The target was a bacterial rubredoxin, with this sequence: MSKHICKVCGFLYNPTLNGNVEFENLPDDWKCPICGAAKSQFDMVHHLGEPDTGGEAQNKHVPVIENTGKGTRVFVGMVPHPMIAEHYIMAISLYDGSKLLKKIALSAGQAPEAMFDIVYKDGIRAIAYCNLHGYWESTNELFTEHAA

The starting design was a helical minibinder of 71 residues: DLDAEIRRRLREMRARATTPRARAMVDEYERYFEEYVAERSAEQPPWVEAYQRRRIAVLARDVERDQRRNQ

Modelled complex:
Amino acid sequence: MSKHICKVCGFLYNPTLNGNVEFENLPDDWKCPICGAAKSQFDMVHHLGEPDTGGEAQNKHVPVIENTGKGTRVFVGMVPHPMIAEHYIMAISLYDGSKLLKKIALSAGQAPEAMFDIVYKDGIRAIAYCNLHGYWESTNELFTEHAA
Amino acid sequence: DLDAEIRRRLREMRARATTPRARAMVDEYERYFEEYVAERSAEQPPWVEAYQRRRIAVLARDVERDQRRNQ
């Protein structure tokens, strides 16, 4: 089941936290519980292993989390994503469940990475936003399971 | 040459891999790395070297951790 992100406030809809109701099956008049935005203000969040995404899309877009001990670093992605004006990672965010913890905006020409002054704990996810390819979420399997 | 250094480290990690998952992690990264090398511009931004060095170090740490858990 796919997560969806509110483009207005950053609220993250996770079906598994909402009775396993897919976003598409929410009533048409359903609103973001934080900011009241309509369903049309939400975008799907891509994840590792999606059937119709090639390894190329996943290798550059799926964020990689590093627990640095006193903070959290996020790389986008396994190999560097382009950072040119036409195609770049515009932002990297950390989430705890549905809650946006912090968003760091990036500019073209910067490295596609961010350092957060947030101590890592299990369950924290990263989301990257690519101006051409949308939102992509991390998986705990690549980092947090190994960090334990 | 950074690419050659990365390839050497991948060969070393693969040679030392004792679990199917550890080997798969190295093989997955290598595939993505070679695709990236083949597609990237000849001139790279100055941040790429530091980025790639951190990424390969994180991979090496993850591979070592996986082997300790599953030995």

The site centred on target residues F75 to M83 and G109 to E113, bordered by the strand bearing V64 and E66 and the helix bearing N59. The binder faced it with its second and third helices. All structures and outcomes here were computed by modelling the complex and assessing its interface, and none was measured. Each mutant was made from the reference, the best design up to that point, and compared with it.

The first mutant, Y29F, removed the hydroxyl from a helix 2 tyrosine that lay against target M78. Predicted binding was essentially unchanged, and the starting design remained the reference. F29 still met M78, suggesting that the ring was enough for this contact.

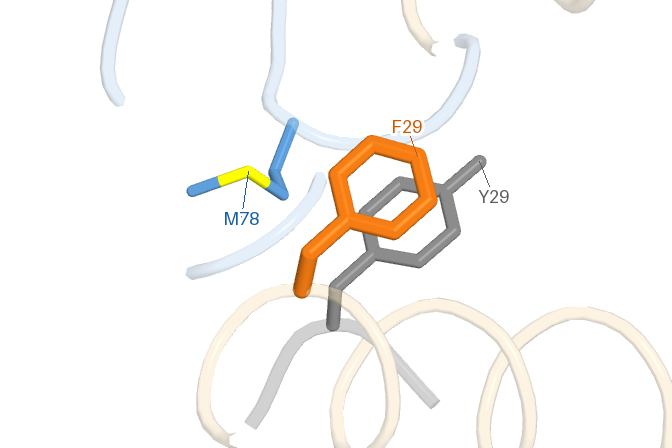
Y29F beside target M78, with the old side chain in gray, the new one in orange and target residues in blue. In every panel, a dashed line is a polar contact in that particular model; only those that persist from model to model count as bonds in the text.

Y51W enlarged a helix 3 residue that sat among target F75, V79, P80, P112 and E113 and hydrogen-bonded to the backbone of V76 and G77. The substitution was predicted to boost binding, and this mutant became the reference. W51 kept the side-chain neighbours, rested against target G77 and M78, and hydrogen-bonded to the P112 backbone instead, while binder W47 lost its bond to target G109. The larger indole probably filled this mostly nonpolar patch more fully.

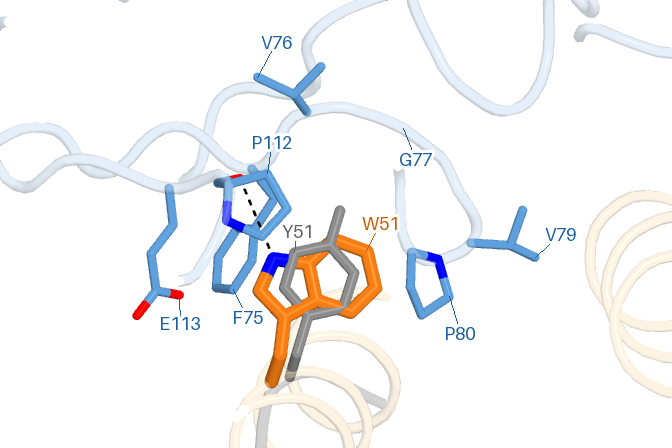
Y51W among target F75, V76, G77, V79, P80, P112 and E113.

Q52L+R55Y altered helix 3, where Q52 touched target P80, and R55 stretched over target V64, F75 and M78 with a hydrogen bond to the G77 backbone. Modelled binding held level, so the reference stood. L52 and Y55 kept the nonpolar contacts without the hydrogen bond. A broad ring may have been able to replace arginine's long side chain.

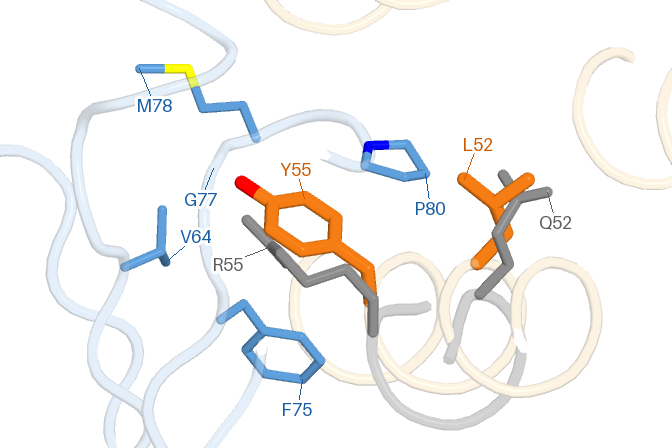
Q52L+R55Y with target V64, F75, G77, M78 and P80.

Y36W placed a bigger ring in helix 2, where tyrosine leaned on target V79 and P80. It made no appreciable difference to predicted binding and was not kept. W36 reached the same residues, so its extra surface apparently found little to do.

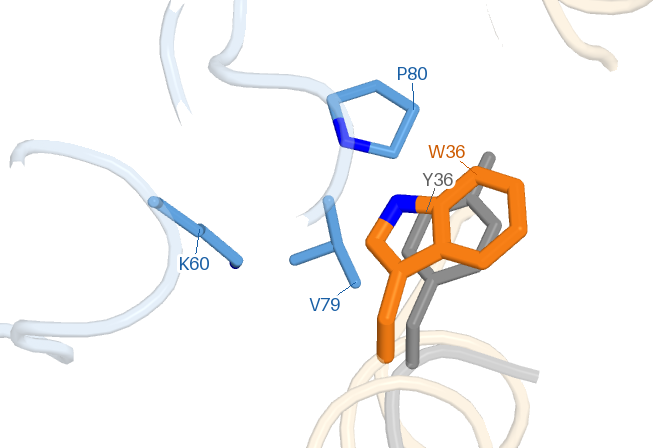
Y36W near target K60, V79 and P80.

In V48A+Q52E, both original helix 3 residues adjoined target P80, although V48 only grazed it. The pair was computed to be neutral and was set aside. A48 made no lasting contact, E52 stayed against P80, and binder W47 regained its bond to the target G109 backbone. Position 52 seemed to accept charged as well as nonpolar side chains.

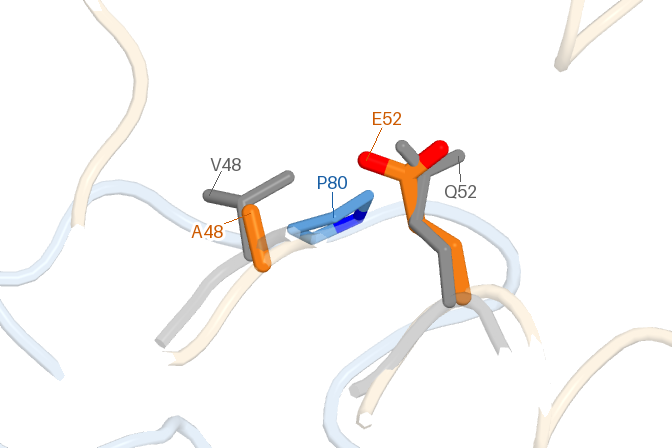
V48A+Q52E next to target P80.

E28S shortened a helix 2 glutamate that contacted target M78 and hydrogen-bonded to T144. Binding was predicted to stay about the same, and the reference was retained. S28 had no consistent partner on the target, implying that the glutamate's contacts contributed little.

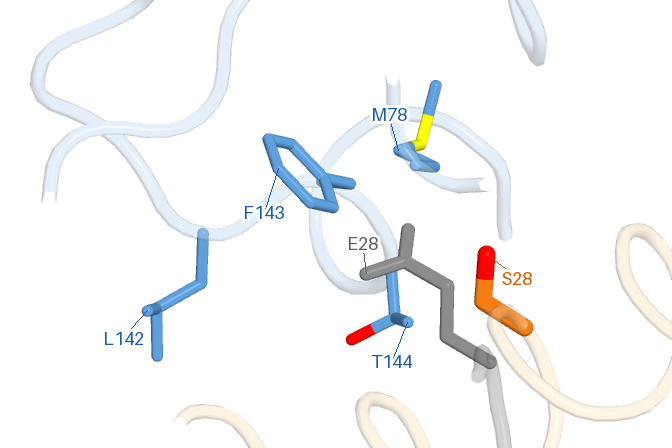
E28S with target M78, L142, F143 and T144.

E28T+N70H replaced that glutamate again, along with an asparagine at the end of helix 3 that had no regular target contact. The prediction showed neither gain nor loss, and the pair was dropped. T28 settled against target F143 while H70 remained free, consistent with both lying outside the core interface.

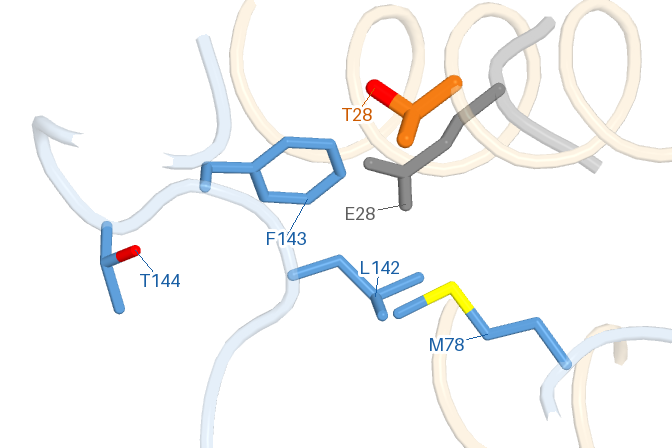
E28T with target M78, L142, F143 and T144.

W47M+Q52I exchanged a helix 3 tryptophan that spanned target P80, M83, Q110, A111 and P112, plus the glutamine beside P80. This mutant was predicted to diminish binding sharply and was rejected. The binder shifted, with M47 touching only target A111 and E113 and I52 still on P80. Loss of the broad ring bridging the target loops was the likelier cause, given the earlier tolerance at position 52, but neither substitution was tested alone.

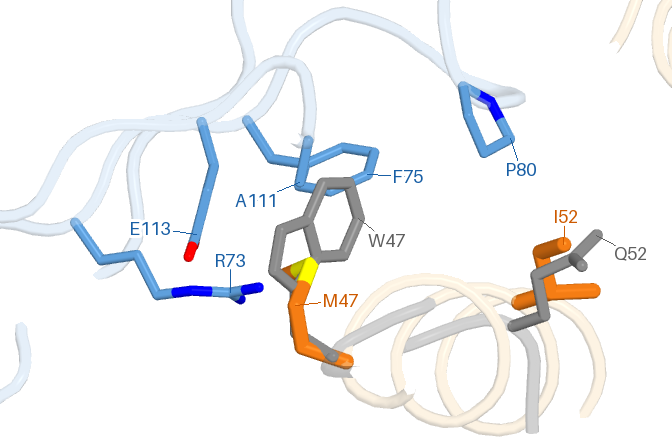
W47M+Q52I with target R73, F75, P80, A111 and E113, the old binder overlaid on the new pose.

Y32H put a smaller, more polar ring in helix 2, where tyrosine met target N59 and M78. Expected binding was comparable, leaving the reference in place. H32 preserved both contacts and added a hydrogen bond to N59, which may merely have offset its smaller surface.

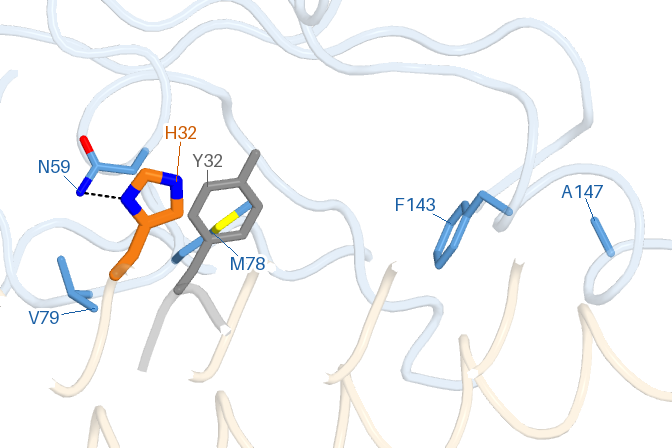
Y32H among target N59, M78, V79, F143 and A147.

M25E+E28I changed a helix 2 methionine that brushed target L142 and the glutamate that reached target M78 and T144. Computed binding hardly moved, and neither substitution was carried forward. E25 lay against target L142 and F143, I28 skimmed M78 and L142, and binder D62 picked up target F143. Added contact along this edge appeared to be worth little.

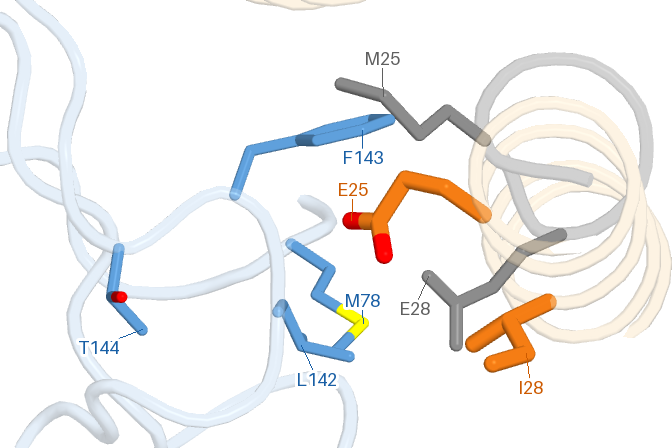
M25E+E28I near target M78, L142, F143 and T144.

Y36M+R55I replaced the tyrosine on target V79 and P80 and the arginine that covered target V64, F75 and M78 and bonded to G77. Together they were predicted to diminish binding greatly, and both were discarded. M36 kept only V79, and I55 retained the nonpolar contacts without the hydrogen bond. Binder W47 lost target M83, and binder W51 lost target E113 and its bond to P112, although contacts formed near the target's C-terminus. The pair may have unsettled both tryptophans, but the blame could not be divided.

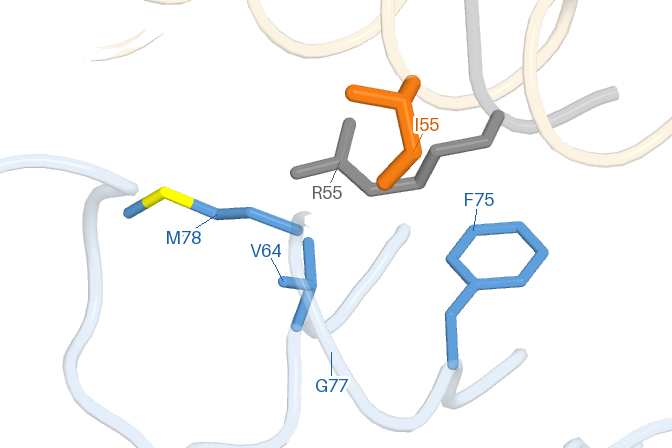
R55I with target V64, F75, G77 and M78.

Y36Q+W51M removed the rings from the tyrosine beside target V79 and P80 and the tryptophan lodged among F75, P80 and P112. Predicted binding was severely diminished, so the reference was unchanged. The binder could not be placed reliably, which left no contacts to interpret. Losing both aromatic surfaces around the same target loop was a plausible cause.

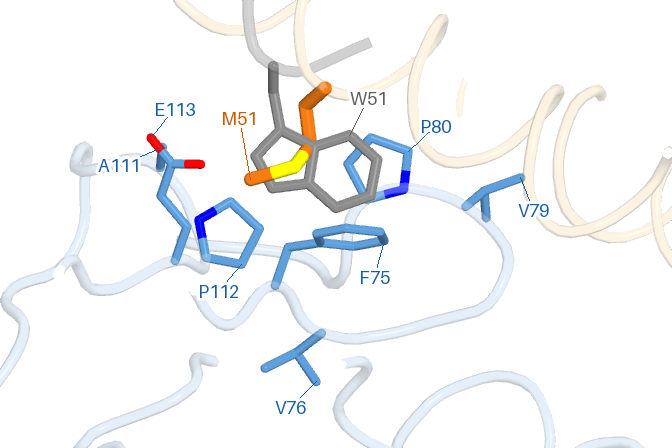
W51M with target F75, V76, V79, P80, A111, P112 and E113.

R31G+R55A removed a helix 2 arginine with no stable target contact and the helix 3 arginine that engaged target V64, F75, G77 and M78. The mutant was predicted to diminish binding by a wide margin and was abandoned. A55 reached only M78, and G31 stayed out of contact. Binder W51 again lost target E113 and its P112 bond, and binder V58 lost target E66, while new contacts arose with target E141 and F143. Alanine was probably too short to cover the patch, though glycine could also have destabilized helix 2.

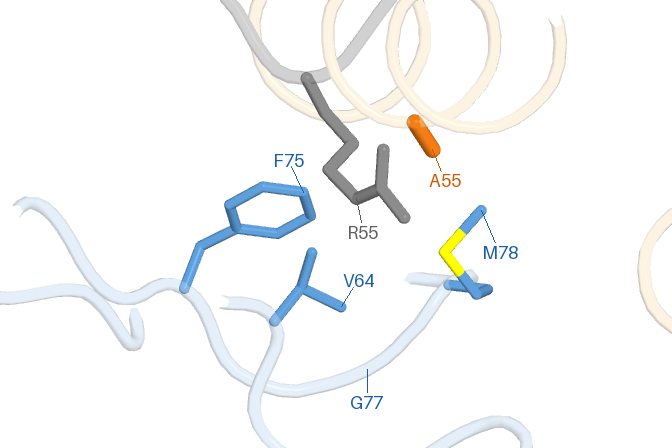
R55A with target V64, F75, G77 and M78.

R21S+E28N substituted two helix 2 residues, an arginine in faint contact with target L142 and the glutamate by target M78 and T144. The reference stayed, since modelled binding was similar. S21 rested on L142, N28 made only glancing contacts, and binder Y29 gained a hydrogen bond to the target M78 backbone. This edge again seemed permissive.

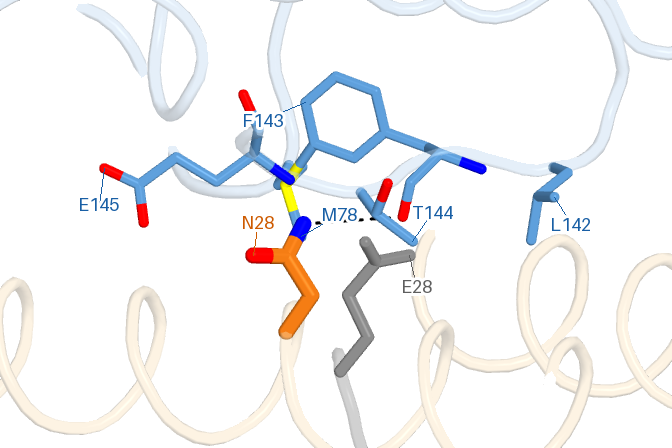
E28N near target M78, L142, F143, T144 and E145.

W51T put a small polar residue in place of the tryptophan that joined target F75 and the G77 to P80 loop with P112 and E113. It was predicted to diminish binding, and W51 was retained. The pose shifted, with T51 touching target P80 and hydrogen-bonding to E113, while binder R55 left target V64 and reached V76 and V79. New hydrogen bonds apparently could not make up for the lost ring.

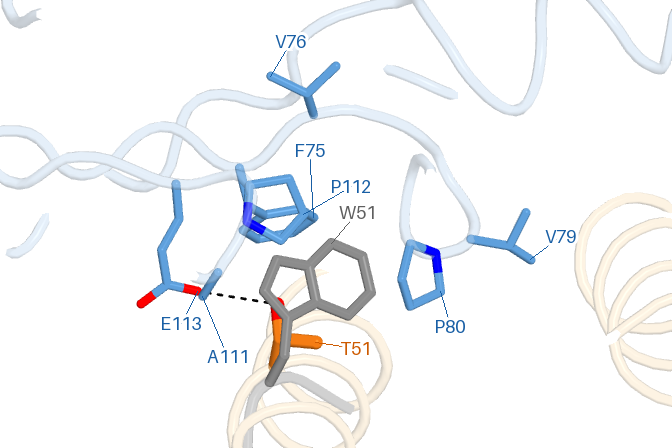
W51T with target F75, V76, V79, P80, A111, P112 and E113.

Y29F+L59F revisited the tyrosine against target M78 and changed a helix 3 leucine that had no persistent target contact. The combination was predicted to boost binding and became the reference. F29 still met M78 and F59 stayed off the target, so the contacts did not explain the gain. The phenylalanines may have steadied the binder's helices. Y29F alone had been neutral, but before Y51W was present, and L59F was never tested separately.

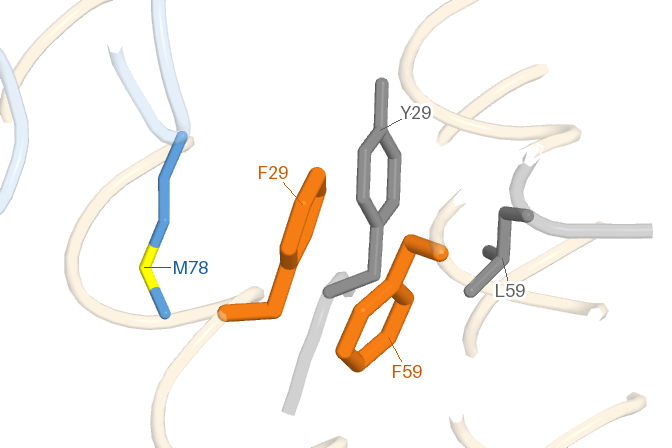
Y29F+L59F with target M78.

The best design overall was Y29F+Y51W+L59F, which had a confidently modelled interface and was predicted to bind far better than the start: DLDAEIRRRLREMRARATTPRARAMVDEFERYFEEYVAERSAEQPPWVEAWQRRRIAVFARDVERDQRRNQ

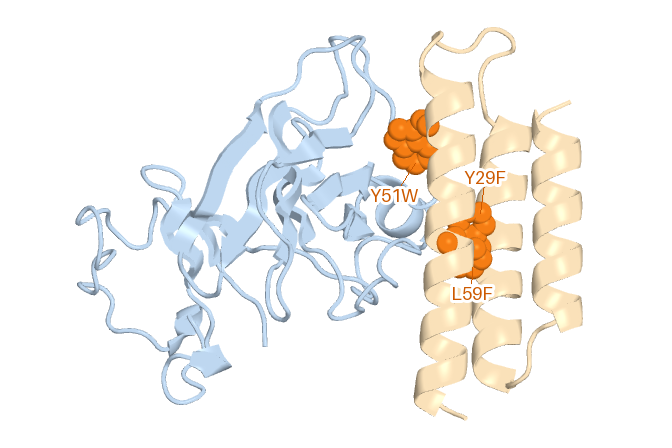
The whole final complex, with the target in pale blue, the binder in pale orange and the side chains changed from the start as orange spheres.

Overall, the predictions favored large aromatic residues on helix 3 against the target surface around F75, P80 and P112. At binder position 51, tryptophan did better than tyrosine or threonine, and W47 appeared to anchor the adjoining loops. Position 55 seemed to need a long or broad side chain, arginine or tyrosine, across target V64 and F75, and position 36 an aromatic ring against target V79 and P80. Phenylalanines at binder positions 29 and 59 were favored as a pair. Binder positions 21, 25, 28, 32, 48 and 70 accepted the substitutions tried without benefit, as position 52 did with leucine or glutamate. The predictions argued against shrinking W51 and, on the evidence of double mutants only, against removing the rings at 36 and 47 or shortening R55.